# Nanobody substitutions against a PRC-barrel protein

The target was a bacterial PRC-barrel domain-containing protein.

Target sequence: MSDYKLDGNYLRDRRGIKIGRIDGKYIRDGKSTIVGRIDDKYIRDSHGIKIADFDGTYIKDKRGVKIGTIDDVHKSINGVGGISLVALWILFVR

Starting nanobody, numbered sequentially along the chain: QVQLVESGGGLVQAEGSLRLSCLVSGDYSDLSGMGWYRQAPGKQREFVARITYVDLAKYADSVRGRFTISKDNSKKTLYLQMGSLQPEDTAVYYCRLALTKDYWGQGTQVTVSS

The predicted pose of the binder on its target:
């Protein structure tokens, strides 16, 4: 069973605590601070600096190093999603 | 590739404290996906703590409230502050960097005497 679940736009840990949120192209922490943003296939920090990209299968950091796959995301987070789910995984779960 | 070198282990009395360090070098972008594991004699390696990109810390129940994980990206160093140490914390402590492949340090011995 996954340690995290996506409940609507909220990422919850196994205690049910909201640790993150999808807000359109923004990713927010549990205090609603923007900690990331999504730009097409790119995942960026709050300052717009690329931190990763996602091609549908592979997740690569800004240097092109593979840091995981969509399978790793689904093993950790129970929920449906594309790049937004990957962003939650990168920021709050990995 | 990536190299991890642990330090800061040693012999300490029960209720004492230690700070472990893990220096990271090589081809990586940041310290997220890193954590600490430990292995006591005759036991399987077990999870201790890990830290996320946003500095959200995760702990094994056995160490929660006593240990604190942190990272310093500028020093390329992962830390484990261990307080209220007990003999049951005696183990070799390893740092880990999880990419598509796991990278492990050689470990640092922590021995807690009663």
């Amino acid at each position: 069973m996954s340690d995290y679940k996506l409940d609507g736009n909220y990422l919850r840990d196994r205690r049910g605590i909201k640790i993150g949120r999808i807000d359109g192209k923004y990713i927010r922490d549990g205090k609603s601070t923007i900690v990331g943003r999504i730009d097409d296939k790119y995942i960026r920090d709050s300052h717009g600096i690329k931190i990763a990209d996602f091609d549908g299968t592979y997740i690569k950091d800004k240097r092109g190093v593979k840091i995981g796959t969509i399978d790793d995301v689904h093993k950790s987070i129970n929920g449906v999603g594309g790049i937004s789910l990957v962003a939650l995984w990168i920021l709050f779960v990995r | 590739q990536v190299q991890l070198v642990e330090s800061g282990g040693g012999l300490v009395q029960a209720e004492g404290s230690l700070r472990l360090s893990c220096l990271v070098s090589g081809d990586y972008s940041d310290l997220s996906g890193m954590g600490w594991y430990r292995q006591a004699p005759g036991k399987q390696r077990e999870f201790v703590a890990r830290i996320t990109y946003v500095d959200l810390a995760k702990y094994a129940d056995s160490v929660r409230g006593r240990f604190t994980i942190s990272k310093d990206n500028s020093k390329k160093t992962l830390y484990l502050q261990m307080g209220s140490l007990q003999p049951e914390d005696t183990a070799v402590y390893y740092c880990r960097l999880a990419l598509t492949k796991d990278y492990w340090g050689q470990g640092t011995q922590v021995t807690v005497s009663s």

All structures and outcomes here were computed from models of the binding interface, not measured.

## Step 1: Ser32 to Leu, Leu99 to Ile

These substitutions made the nanobody far less likely to bind, by the model. In CDR1, Ser32 had hydrogen-bonded to target Arg94, while Leu99 in CDR3 had rested on target Ile67. Replacing a hydroxyl with hydrocarbon may have been costly, but the variant could not be placed reliably.

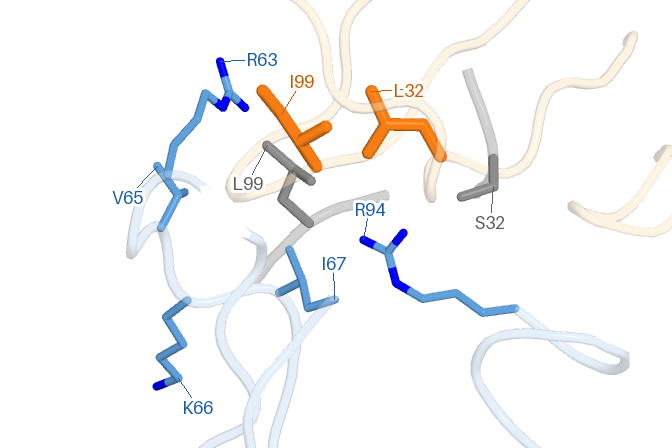
Leu99 to Ile and Ser32 to Leu near target Ile67 and Arg94, with old side chains gray, new ones orange and target residues blue. In every panel, a dashed line is a polar contact in that particular model; the text goes by what most predictions agree on, which may be fewer bonds.

## Step 2: Ile51 to Leu, Tyr53 to Trp

This CDR2 pair was predicted to weaken binding greatly. Binder Ile51 had only grazed target Arg94, whereas Tyr53 had lain against target Ile51 and Leu91. The larger indole may not have fitted, though no dependable complex emerged to show it.

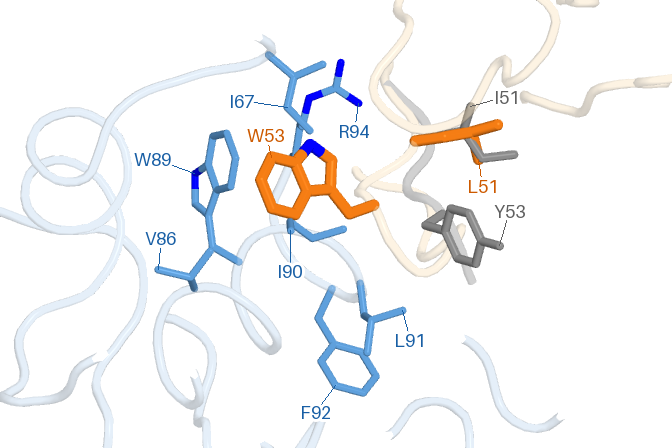
Tyr53 to Trp and Ile51 to Leu, overlaid on the earlier pose, near target Leu91 and Arg94.

## Step 3: Asp55 to Gly, Ala98 to Lys

The variant was expected to be a stronger binder and became the incumbent. In CDR3, Lys98 kept alanine's backbone hydrogen bond to target Arg94 and added a salt bridge to target Asp72. Position 55 made no steady contact either way, so the charge pairing was the likelier cause, though it was not isolated. Binder Tyr28 also gained a hydrogen bond to Arg94.

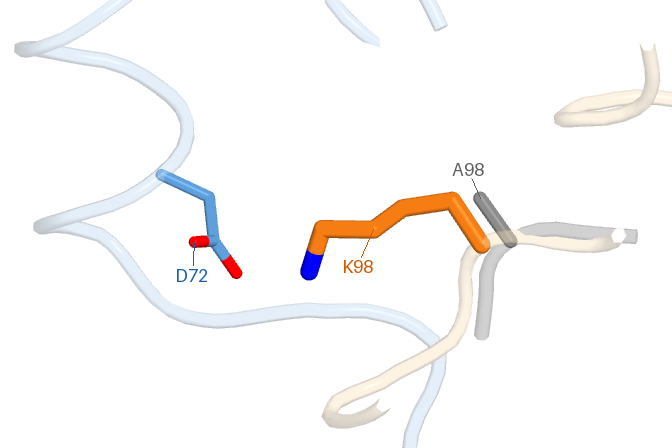
Ala98 to Lys beside target Asp72.

## Step 4: Tyr53 to Phe, Val54 to Trp

Predicted binding weakened sharply, and no reliable pose remained. Val54 had nestled among target Val35, Leu91 and Phe92, with a backbone hydrogen bond to Leu91. Tryptophan may have overfilled this patch, although Tyr53 lost its hydroxyl at the same time.

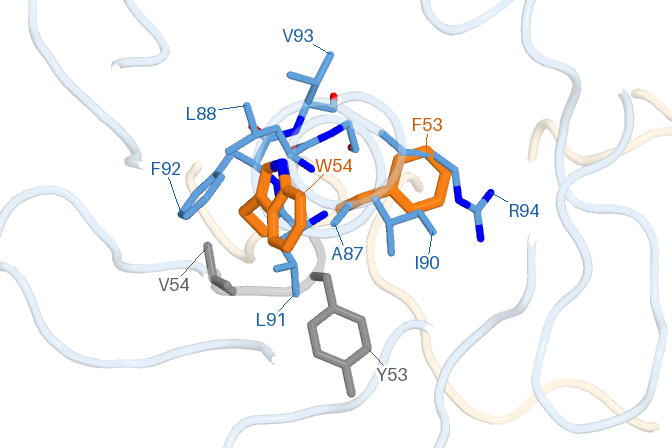
Val54 to Trp and Tyr53 to Phe, overlaid on the earlier pose, near target Leu91 and Phe92.

## Step 5: Lys58 to Val, Thr100 to Val

Together these were predicted to strengthen binding, and both were carried forward. In CDR3, Val100 retained threonine's packing against target Lys66 and Gly68 and added a backbone hydrogen bond to Lys66. A nonpolar group of similar shape may have suited that surface better. In CDR2, Val58 largely gave up lysine's contact with target Tyr4.

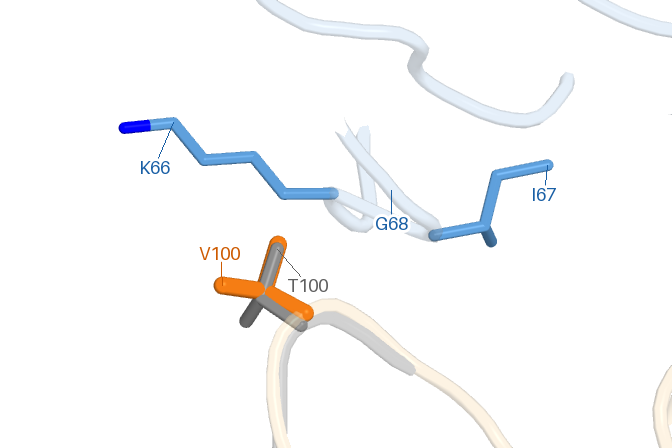
Thr100 to Val beside target Lys66, Ile67 and Gly68.

## Step 6: Met34 to Leu, Val54 to Ile, Val58 to Arg, Lys98 to Arg

By the model, this design was much less likely to bind than the incumbent. Ile54 kept valine's hydrophobic partners but lost the backbone bond to target Leu91, and Arg98 lost the bridge to target Asp72. These losses apparently outweighed a hydrogen bond from Arg58 to target Tyr4. Position 34 stayed out of steady contact.

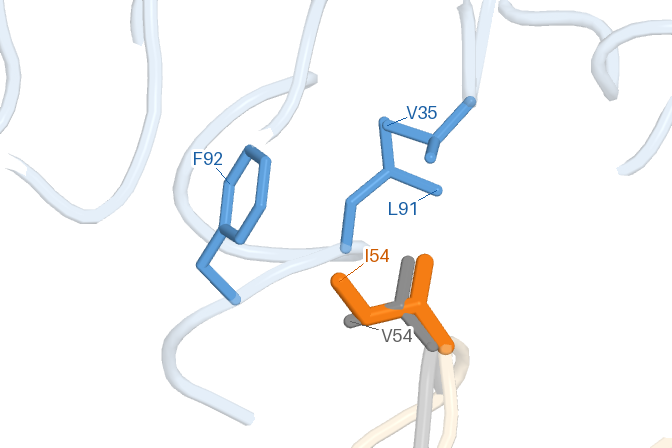
Val54 to Ile among target Val35, Leu91 and Phe92.

## Step 7: Asp30 to Asn, Ser32 to Asp, Lys101 to Arg, Asp102 to Ala

Expected to be a stronger binder, this variant replaced the incumbent. Asn30 lightly touched target Asp61, where a neutral amide may have eased repulsion. Asp32 lost serine's backbone bond to target Arg94 but put a negative charge nearby. Positions 101 and 102 had no steady partners, and Val100 lost its backbone bond, so the contacts did not clearly explain the gain.

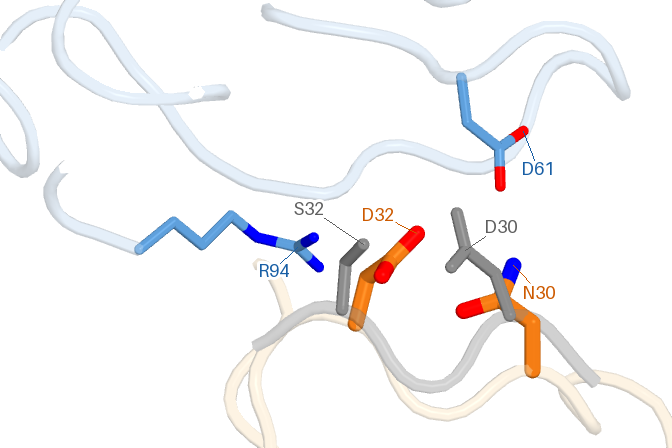
Ser32 to Asp and Asp30 to Asn near target Asp61 and Arg94.

## Step 8: Gly33 to Pro, Leu56 to Ile, Lys98 to Leu, Val100 to Thr

The set was predicted to weaken binding substantially. Uncharged Leu98 could not pair with target Asp72, and Thr100 only brushed target Val65 and Lys66. Pro33 gained packing against target Arg94 and position 56 moved from target Ile19 to Phe92, evidently without compensating.

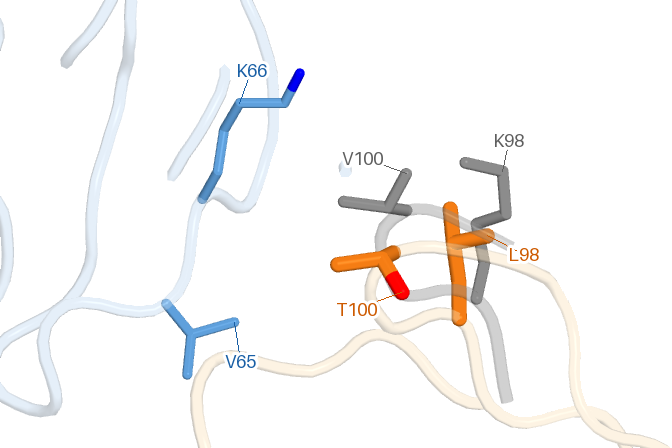
Val100 to Thr and Lys98 to Leu, with the old binder overlaid on the new pose, near target Val65 and Lys66.

## Step 9: Asn30 to Asp, Asp32 to Ala, Val54 to Ile, Leu56 to Phe

A much weaker binder was predicted. Ile54 kept the backbone bond this time but lost target Val35, while Phe56 left target Ile19 for Phe92. Larger side chains may have seated CDR2 less well. Positions 30 and 32 only skimmed target Arg94.

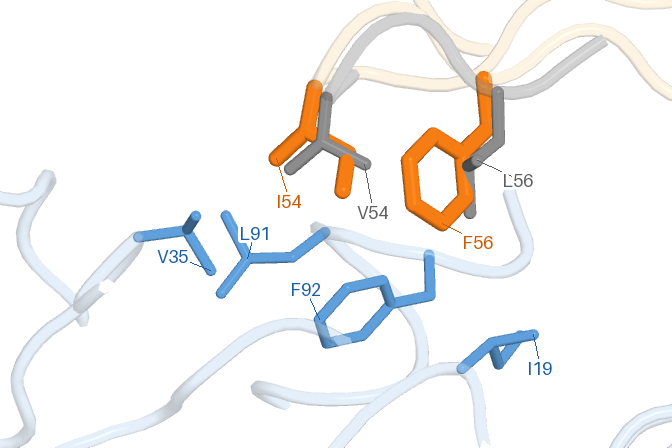
Val54 to Ile and Leu56 to Phe among target Ile19, Val35, Leu91 and Phe92.

## Step 10: Thr52 to Ser, Tyr53 to Ile

Binding became less likely, by the model. Ser52 gained a hydrogen bond to the backbone of target Leu91 but lost threonine's contact with target Val93. Ile53 kept Leu91 but no longer reached target Ile51. Both smaller residues seemed to leave hydrophobic surface uncovered.

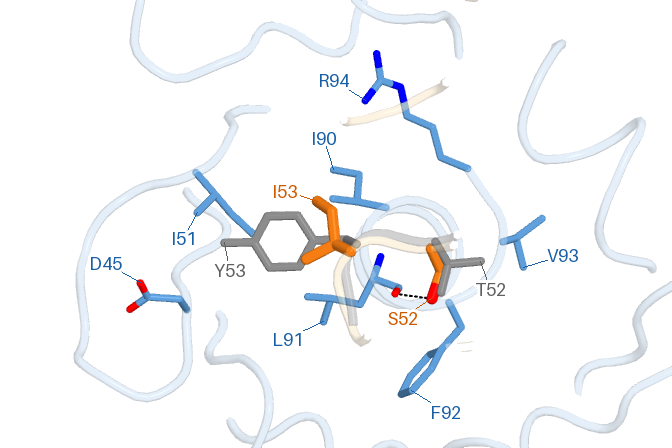
Thr52 to Ser and Tyr53 to Ile near target Ile51, Leu91 and Val93.

## Step 11: Gly33 to Ser, Thr52 to Ser, Tyr53 to Pro, Leu99 to Gly

This variant was expected to be a far weaker binder, and its placement was uncertain. The substitutions removed groups that had covered target Ile51, Ile67 and Leu91. Proline and glycine may also have altered the loop shapes.

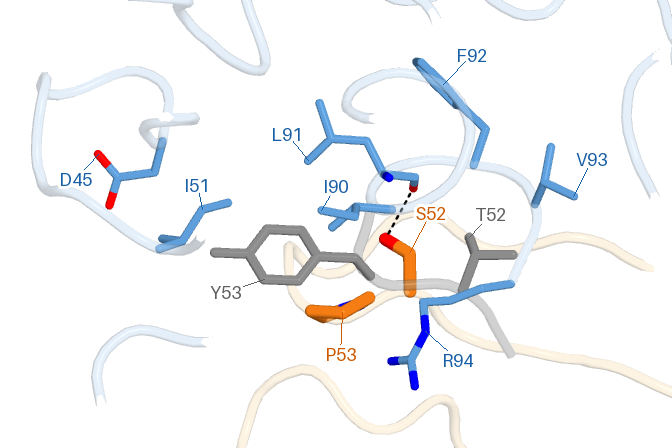
Tyr53 to Pro and Thr52 to Ser near target Ile51, Leu91 and Phe92.

## Step 12: Tyr53 to Met, Leu99 to Met

The two methionines were predicted to weaken binding markedly. Met53 still met target Ile51 and Leu91, but Met99 made only glancing contact with target Ile67. Binder Tyr28 also let go of target Val65 and Arg94. Flexible chains may have supported the loops less firmly.

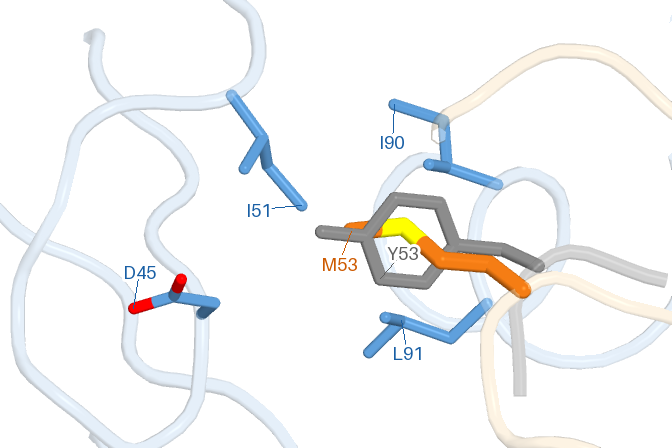
Tyr53 to Met beside target Ile51 and Leu91.

## Step 13: Val58 to Arg, Lys98 to Arg

With these arginines, the model made binding far less likely. Arg58 merely grazed target Tyr4 and Asp13. Arg98 kept the backbone bond to target Arg94 but again lost the bridge to target Asp72, suggesting that lysine's geometry mattered as well as its charge.

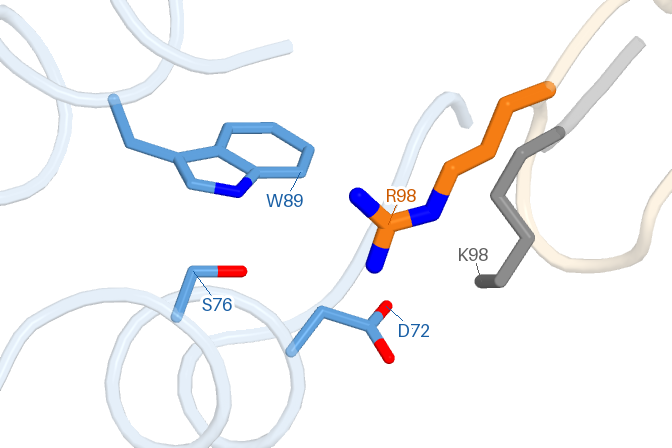
Lys98 to Arg near target Asp72, Ser76 and Trp89.

## Step 14: Gly33 to Gln, Val54 to Leu

Modelled binding was much weaker. Gln33 pressed against target Arg94, which glycine had scarcely touched, and binder Tyr28 lost its hydrogen bond there. Leu54 preserved valine's packing partners but lost the backbone bond to target Leu91. Added bulk at either site could have displaced the loops.

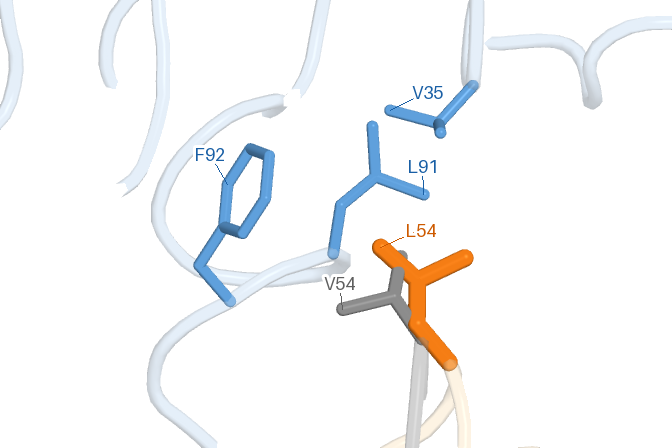
Val54 to Leu among target Val35, Leu91 and Phe92.

## Step 15: Tyr28 to Lys, Ser29 to Asn, Gly33 to Ala, Val100 to His

The result was expected to bind far more weakly than the incumbent. Lys28 kept neither of tyrosine's partners, and His100 hardly reached target Lys66. Ala33 leaned on target Arg94 and Asn29 brushed target Lys62 and Arg63, but the Lys98 bridge and Leu99 packing disappeared, suggesting that CDR3 had loosened.

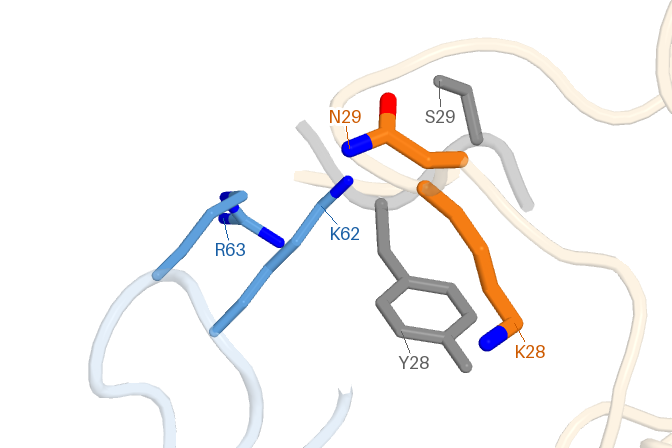
Tyr28 to Lys and Ser29 to Asn, with the old binder overlaid on the new pose, near target Lys62 and Arg63.

## Step 16: Asn30 to Ser, Gly33 to Ala

This CDR1 pair was predicted to weaken binding severely. Ser30 left target Asp61, and Ala33, like glycine, scarcely touched target Arg94. Binder Leu31 gained packing, but Tyr28 lost its contacts and Lys98 its salt bridge, so the effect probably came from a loop rearrangement.

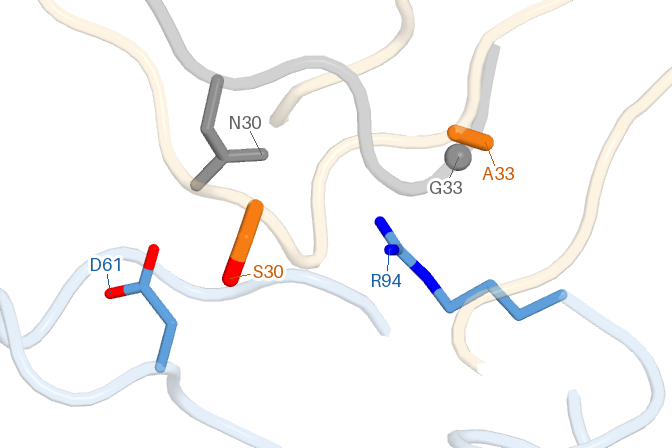
Gly33 to Ala and Asn30 to Ser near target Asp61 and Arg94.

## Step 17: Val58 to Lys, Lys98 to Ala, Val100 to Thr, Arg101 to Lys

These reversions left the nanobody much less likely to bind, by the model. Ala98 could not bridge to target Asp72, and Thr100 lacked valine's contact with target Gly68. Lys58 regained packing and a hydrogen bond with target Tyr4, apparently a poor exchange.

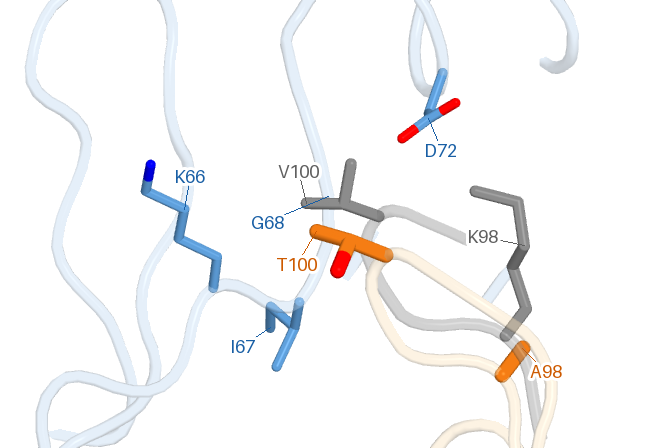
Val100 to Thr and Lys98 to Ala near target Lys66, Gly68 and Asp72.

## The final design and the target's preferences

The design from step 7 was the best overall, expected to be a far stronger binder than the starting nanobody. It combined the substitutions of steps 3, 5 and 7.

Final sequence: QVQLVESGGGLVQAEGSLRLSCLVSGDYSNLDGMGWYRQAPGKQREFVARITYVGLAVYADSVRGRFTISKDNSKKTLYLQMGSLQPEDTAVYYCRLKLVRAYWGQGTQVTVSS

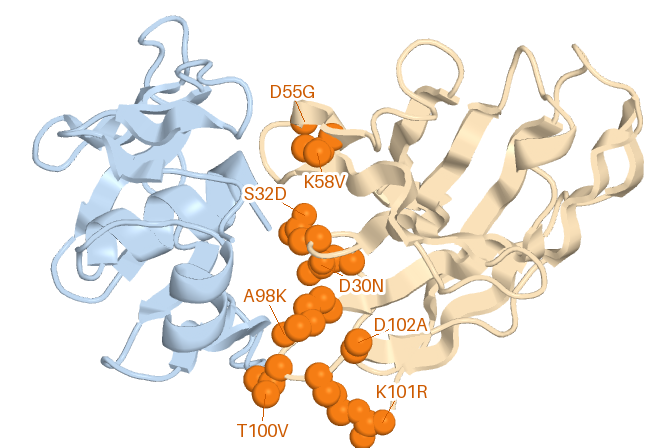
The final complex, with the target pale blue, the binder pale orange and side chains that differ from the start as orange spheres.

The predictions favored a close hydrophobic fit from CDR2: Thr52 against target Phe92 and Val93, aromatic Tyr53 across target Ile51 and Leu91, compact Val54 among target Val35, Leu91 and Phe92, and Leu56 on target Ile19. In CDR3 they favored Lys98 paired with target Asp72, followed by nonpolar Leu99 and Val100 along target Lys66, Ile67 and Gly68. Polar support came from binder Tyr28, Arg50 and Asp61, which met target Arg94, Tyr4 and Arg15, respectively.

The models disfavored designs that enlarged Val54, gave Gly33 a side chain, or replaced Tyr53, Leu99 or Lys98, even conservatively. Because every step combined substitutions, these preferences remained inferences from recurring patterns.